# Designing a minibinder for ATP synthase subunit delta

The target is ATP synthase subunit delta from Chloroflexota.

Target sequence: MPNFSSSKRFAQAIHAIAKEKGTVDTWIKNLESINDSLSDKDLVSVLNSPGKPIALKCSILDKIYGKSLDQLALNLLYLLSNRNSIDLIGNIKSDFEEMVDLDNGIQKVVVTTATSLGSEQIEEIKNILENISGKKTNISIEIDETIIGGFKAIMGDKLIDASLSNSVNQMRKKLKF

Starting binder: MSEREDYLEMFDQFIDYMEENGDLDDVDKEKVKELIPAFLLLLGAKNPESREELRRMYERFAQ

Backbone model:
């Protein structure tokens, strides 16, 4: 929770620049590539270390990304590494993609279920949610085994709780005096 | 030593200021929003005018 405002500010800045320059697709690829390479724990440990001089961190970034990233993307990495905050990249990527989806009229929806879903079940849920919202949706699936049947969906600031657990609780409340 | 390192230090001080003074007025909030894109665009810029503009933008917030 403490660093959510920082990642959103970076994502907003990148999104504004990307929209102005027409480079939104390039930034989607840049952030995905950077995020994938940061699965390397040794790289993250060096870049986040307050004990490493920034000149070393910048030279490492130049060596790894100097041929694959434009200067703007490199500047982001320099800024985050100087603050020992390279792990914000994941949040920045998520916030940026949400902004891009909103530009395209696509609603991000997190669907939580007890078990993994097949493609037919996902499409069925997508159709339900699109009928409710009136927008196309981008669904991501999370597993929570405490859900007994059905699903929960978070769509913007709305919660749709179509779980069996909720249905039983609502019935119990209605049957009590 | 390097000019890039100077600007990175300036940005670090700016973010620390922003985080320590979270109750910014509306004018300062707009200046803060402008400065992050400026650092992204102008850090390591090749021409001296772009580098000087970044320094001027930072100095306006540092006062």
């Amino acid at each position: 929770m403490p660093n959510f405002s920082s990642s959103k500010r970076f994502a907003q800045a990148i999104h504004a620049i990307a929209k102005e320059k027409g480079t939104v697709d390039t930034w989607i690829k840049n952030l995905e590539s950077i995020n994938d390479s940061l699965s390397d724990k040794d790289l993250v440990s060096v870049l986040n270390s307050p004990g490493k001089p920034i000149a070393l961190k910048c030279s490492i970034l130049d060596k790894i990304y100097g041929k694959s990233l434009d200067q703007l993307a490199l500047n982001l990495l320099y800024l985050l590494s100087n603050r020992n905050s390279i792990d914000l990249i994941g949040n920045i990527k998520s916030d940026f993609e949400e902004m891009v989806d909103l530009d395209n009229g696509i609603q991000k929806v997190v669907v939580t279920t007890a078990t993994s879903l097949g493609s037919e079940q996902i499409e069925e849920i997508k159709n339900i949610l699109e009928n409710i919202s009136g927008k196309k949706t981008n669904i991501s699936i999370e597993i929570d085994e405490t859900i007994i049947g059905g699903f929960k969906a978070i769509m913007g600031d709305k919660l749709i709780d179509a779980s069996l657990s909720n249905s039983v609780n609502q019935m119990r409340k209605k049957l009590k005096f | 030593m390097s000019e890039r390192e100077d600007y990175l230090e300036m940005f670090d001080q700016f973010i620390d200021y922003m985080e320590e003074n979270g109750d910014l007025d509306d004018v300062d909030k707009e200046k803060v929003k402008e400065l992050i894109p400026a650092f992204l665009l102008l850090l390591g810029a090749k021409n001296p005018e772009s580098r000087e503009e970044l320094r001027r933008m930072y100095e306006r917030f540092a006062q």

All structures and binding effects here are computed, not measured, and may be mistaken.

## Step 1: L40I

Problem: In binder helix 2, L40 touches target I17, L76 and L79 and makes a backbone hydrogen bond with N75. What does L40I do?

Solution: Predicted affinity increases, and the variant becomes the parent. I40 keeps only the I17 and N75 contacts, but binder D12 now presses against target R83, and L41 against target L72. The branched side chain may let its neighbours settle closer.

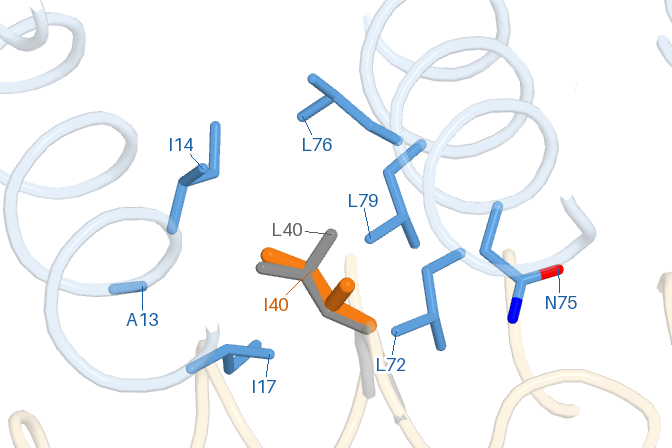
L40I near target I17, N75 and L79, with the old side chain gray, the new one orange and target residues blue. These views use one predicted model apiece and draw its polar contacts as dashes; the description keeps to bonds found in a majority of the models.

## Step 2: R4W/I36K

Problem: R4, in helix 1, touches target C58, hydrogen-bonds to Y78 and forms a salt bridge with D62. I36, in helix 2, rests on target R9, F10 and A13. How does R4W/I36K fare?

Solution: It badly underperforms in silico and has no reliable placement. Tryptophan cannot supply the salt bridge, and lysine may repel R9.

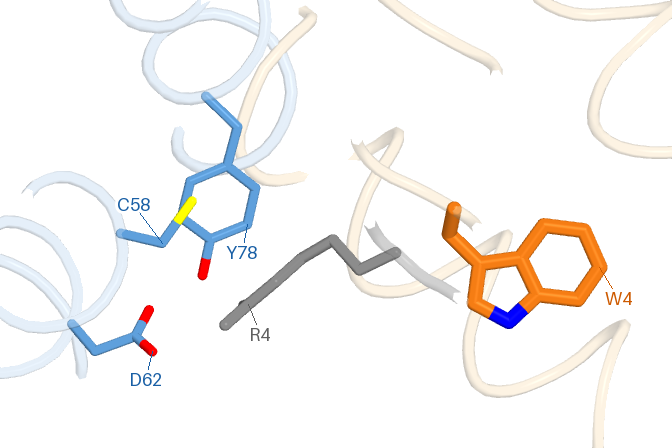
R4W overlaid on the parent's pose, near target C58, D62 and Y78.

## Step 3: E9A/E19T/I40L/L41V

Problem: Binder E9 grazes target N82 and E19 pairs with R83, while I40 and L41 share target I17, also reaching N75 and L72 respectively. What follows from E9A/E19T/I40L/L41V?

Solution: Predicted affinity decreases sharply, leaving the binding mode uncertain. The variant undoes step 1, removes a charge partner for R83 and shortens a hydrophobic side chain; any could contribute.

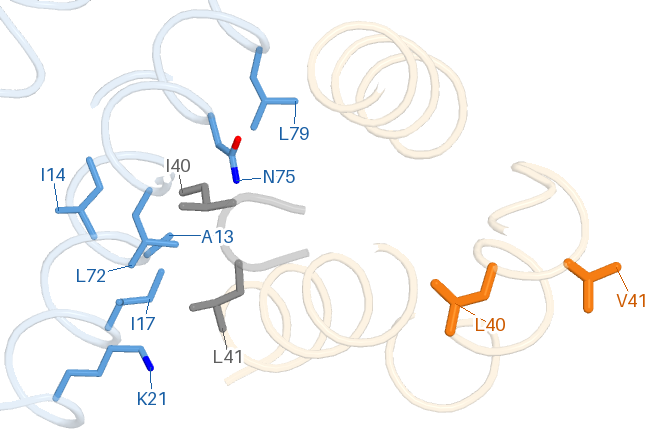
I40L/L41V overlaid on the parent's pose, near target I17, L72 and L79.

## Step 4: L43Q

Problem: Binder loop residue L43 lies against target N75, Y78 and L79, with a backbone hydrogen bond to N75. What happens with L43Q?

Solution: This single change causes a large decrease in predicted affinity, with no dependable complex. A polar amide probably suits the greasy Y78 and L79 surface poorly.

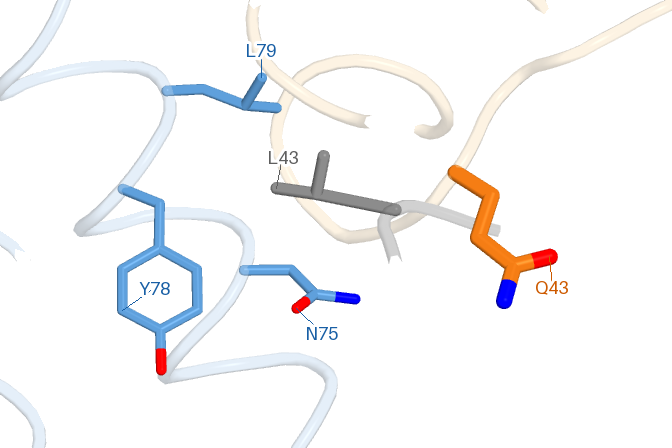
L43Q overlaid on the parent's pose, near target N75, Y78 and L79.

## Step 5: E5H/F11Y/D12A/I36F

Problem: Binder E5 touches target I54, F11 meets F10 and L79, D12 pairs with R83, and I36 covers R9, F10 and A13. How does E5H/F11Y/D12A/I36F compare?

Solution: The variant underperforms by a wide margin in silico, and its position is unresolved. A lost salt bridge, a buried hydroxyl or crowding at position 36 could each be responsible.

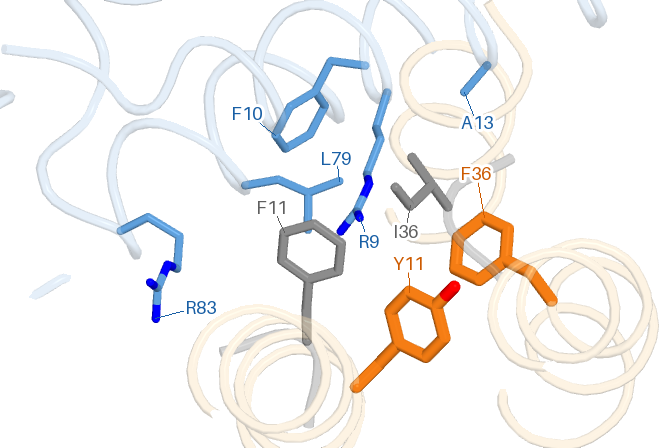
F11Y/I36F overlaid on the parent's pose, near target F10, A13 and L79.

## Step 6: D16E/M18F

Problem: In helix 1, D16 forms a salt bridge with target R83 and M18 leans on target R9. What is the effect of D16E/M18F?

Solution: Predicted affinity decreases steeply, and no trustworthy arrangement emerges. The longer acid or the rigid ring may fit badly; this pair cannot say which.

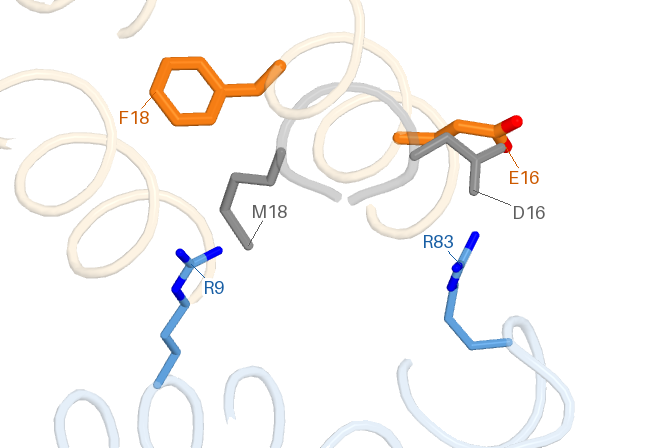
D16E/M18F overlaid on the parent's pose, near target R9 and R83.

## Step 7: D16E

Problem: What does D16E do alone to the binder's pairing with target R83?

Solution: It too underperforms heavily in silico, without a convincing placement. The charge is unchanged, so side-chain length seems to matter here. This could account for step 6, leaving M18F's effect unknown.

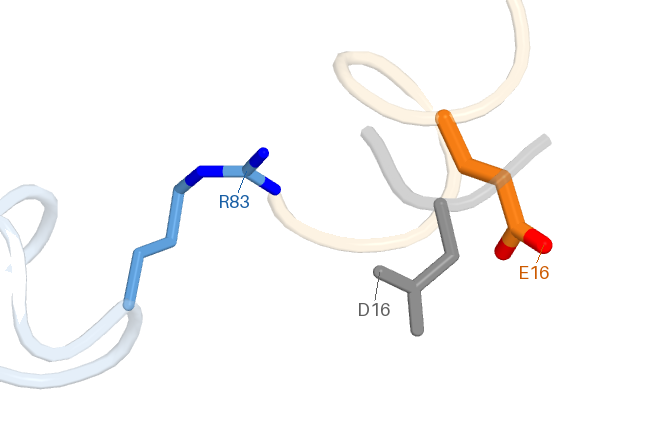
D16E beside target R83.

## Step 8: I15M/K33H/P37I/L43V

Problem: Binder I15 touches target R83, K33 has no steady partner, P37 sits on A13 and I17, and L43 meets N75, Y78 and L79. How does I15M/K33H/P37I/L43V perform?

Solution: It outperforms in silico and becomes the parent. M15 and I37 keep their predecessors' partners, and H33 reaches target Q12. V43 retains N75 and L79 packing but loses Y78 and the hydrogen bond. Replacing proline may steady helix 2, though no change can be credited alone.

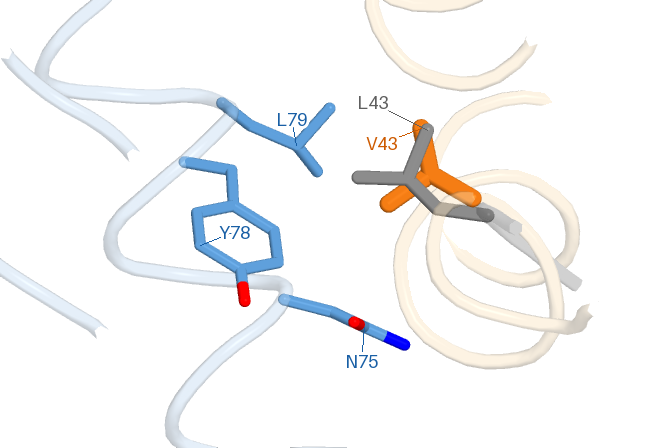
L43V near target N75, Y78 and L79.

## Step 9: D12E/I36L

Problem: Binder D12 holds target R83 through a salt bridge and a backbone hydrogen bond, and I36 contacts R9, F10 and A13. What comes of D12E/I36L?

Solution: Predicted affinity decreases. L36 keeps the same partners, while E12 keeps the salt bridge and packs against R83 but loses the hydrogen bond. The shorter acid may fit better, although I36L could also contribute.

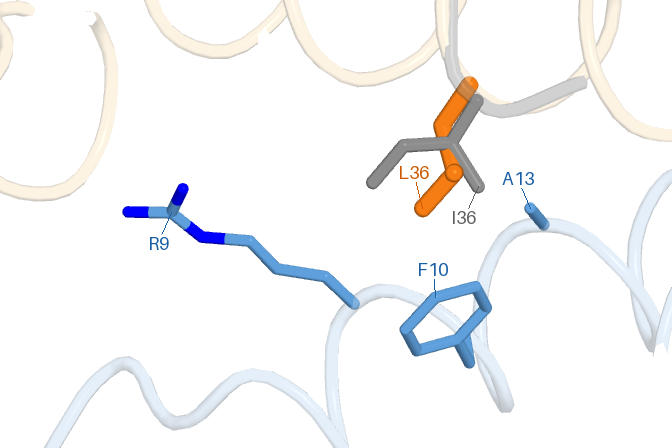
I36L near target R9, F10 and A13.

## Step 10: E5A/G44Q

Problem: Binder E5 touches target I54 and A55, and loop residue G44 makes a backbone hydrogen bond with N75. Where does E5A/G44Q lead?

Solution: It underperforms severely in silico, with no clear binding mode. The loop may need glycine's flexibility, but trimming E5 is another possible cause.

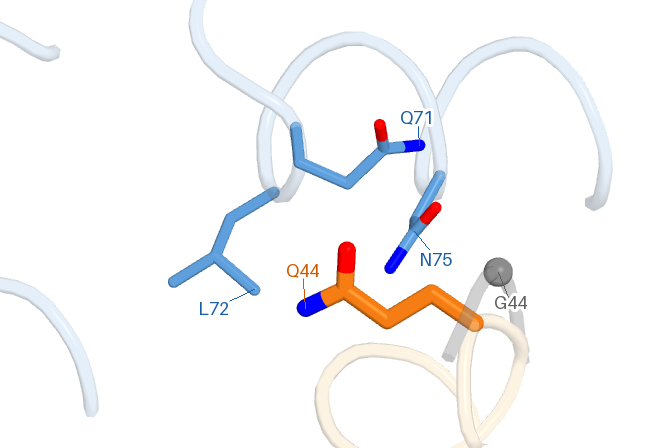
G44Q near target Q71, L72 and N75.

## Step 11: F39I/L41K

Problem: In helix 2, F39 contacts target L79, and L41 spans target I17 and L72. What does F39I/L41K do?

Solution: Predicted affinity decreases. I39 still meets L79, and K41 keeps I17 and pairs with target E20, but the L72 contact and G44's hydrogen bond disappear. The new salt bridge apparently cannot offset reduced hydrophobic cover.

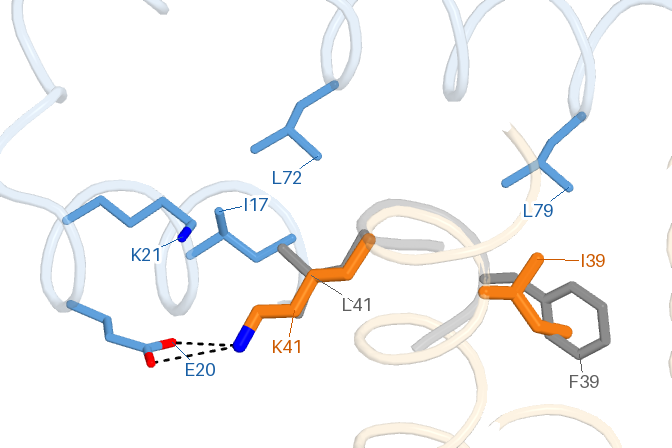
F39I/L41K near target I17, E20, L72 and L79.

## Step 12: L8V/H33F

Problem: L8, in helix 1, nestles among target I54, Y78, L79 and N82, with a backbone hydrogen bond to N82. H33 touches target Q12. How does L8V/H33F fare?

Solution: The decrease in predicted affinity is large, and the complex is poorly defined. Valine may be too short for this pocket, though H33F could share the blame.

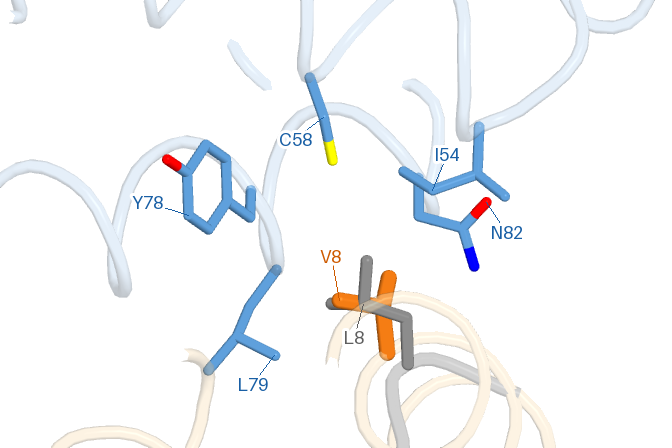
L8V near target I54, Y78, L79 and N82.

## Step 13: L41E

Problem: Binder L41 bridges target I17 and L72. What happens with L41E?

Solution: Predicted affinity is essentially unchanged, and the parent stays. E41 keeps L72, loses I17 and sits near the like-charged target E20, while G44's hydrogen bond goes. The contacts do not explain this tolerance, which hints that F39I mattered in step 11.

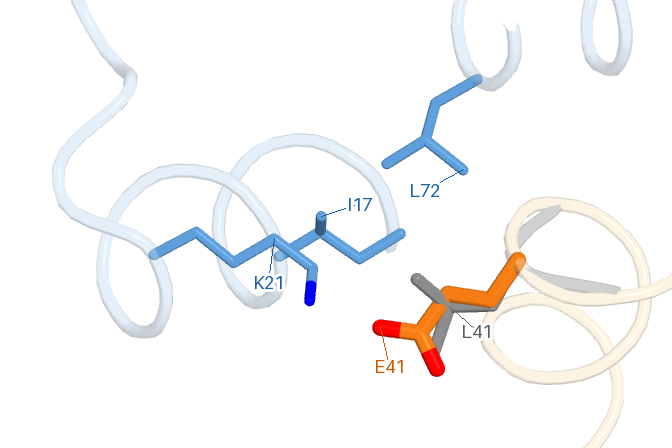
L41E near target I17, K21 and L72.

## Step 14: K29E/K31I

Problem: Neither K29 nor K31, in binder helix 2, contacts the target steadily. What does K29E/K31I bring?

Solution: The variant outperforms in silico and becomes the parent. E29 forms a salt bridge with target R9, while I31 has no steady partner. I40 gains target L79, although E5's packing and G44's hydrogen bond fade. The charge reversal is a plausible cause, but is not tested alone.

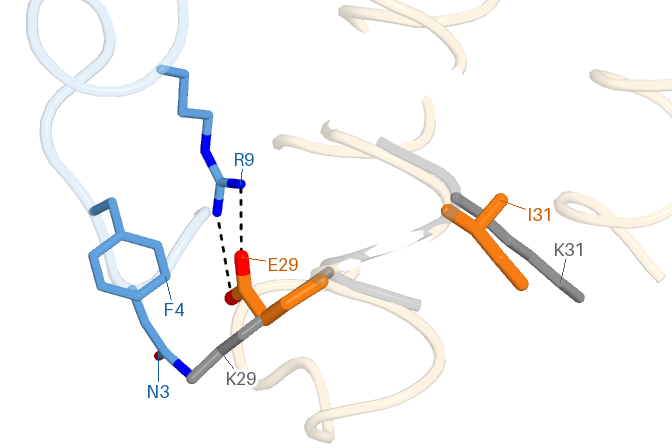
K29E/K31I with target N3, F4 and R9.

## Step 15: R4I/E5W

Problem: Binder R4 engages target C58, D62 and Y78, whereas E5 only brushes A55. How does R4I/E5W compare?

Solution: It underperforms in silico. W5 spreads over target I54, A55 and C58, but I4 keeps only Y78 packing. Arginine's salt bridge and hydrogen bond may be worth more than the added surface.

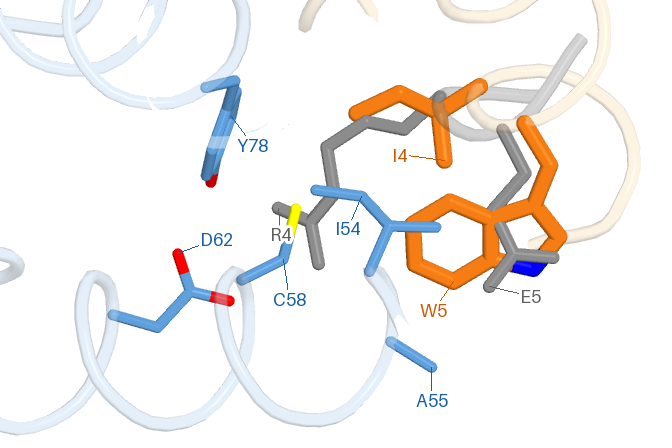
R4I/E5W near target I54, C58, D62 and Y78.

## Step 16: L8K/E19D

Problem: Binder L8 fills the pocket of target I54, Y78, L79 and N82, and E19 pairs with R83. What results from L8K/E19D?

Solution: Predicted affinity decreases greatly, and the binder has no reliable position. Lysine would put charge in a largely hydrophobic pocket, and aspartate may fall short of R83.

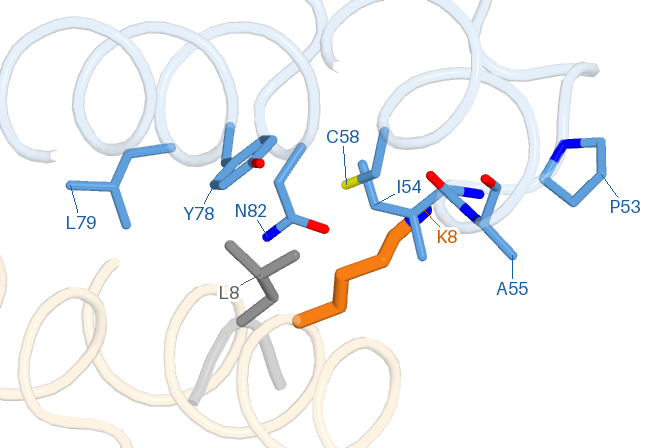
L8K overlaid on the parent's pose, near target I54, Y78, L79 and N82.

## Step 17: R4F/I36D

Problem: Binder R4 meets target C58, D62 and Y78, and I36 covers R9, F10 and A13. What does R4F/I36D do?

Solution: Predicted affinity decreases. F4 retains packing on C58 and Y78 but neither polar bond. D36 pairs with R9 while leaving F10 and A13; E29 loses its salt bridge, and L8 loses Y78 and L79. The new charge pair seems merely to replace an existing one, at the cost of packing.

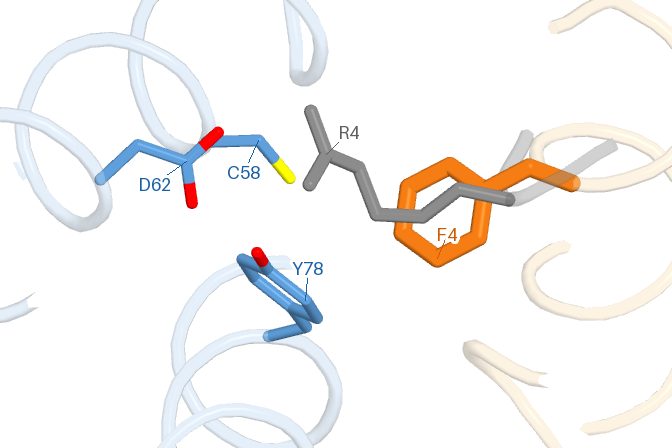
R4F near target C58, D62 and Y78.

## What the target wants

The best design comes from step 14 and carries I15M/K29E/K31I/K33H/I36's neighbour P37I/L40I/L43V. It far outperforms the starting binder in silico, with a confidently modelled interface.

Final sequence: MSEREDYLEMFDQFMDYMEENGDLDDVDEEIVHELIIAFILLVGAKNPESREELRRMYERFAQ

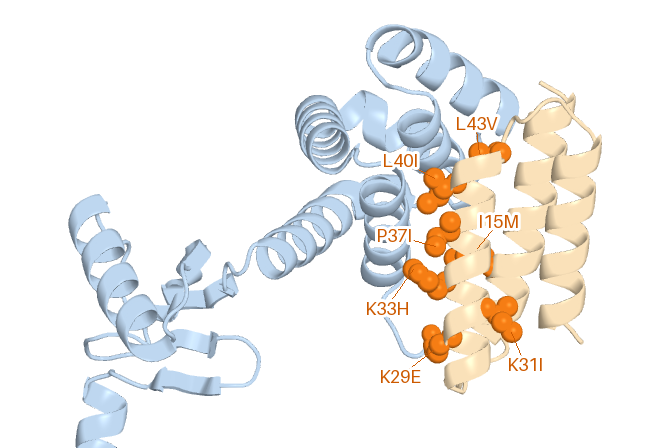
The final complex, with the target pale blue, the binder pale orange and changed side chains as orange spheres.

The predictions favor a hydrophobic centre: binder L8 in the pocket by target I54 and Y78, F11, F39 and I40 against target L79, and I36 and I37 over target A13. Position 43 accepts leucine or valine, while position 41 tolerates a charge.

Around that centre, they favor complementary charges: binder R4 for target D62, E29 for target R9, and D12, D16 and E19 for target R83.

The clearest changes to avoid are D16E and L43Q, each of which sharply decreases predicted affinity alone. Replacing R4, L8, D12, E19, I36 or G44 also fares poorly in silico, although that evidence comes only from combined changes.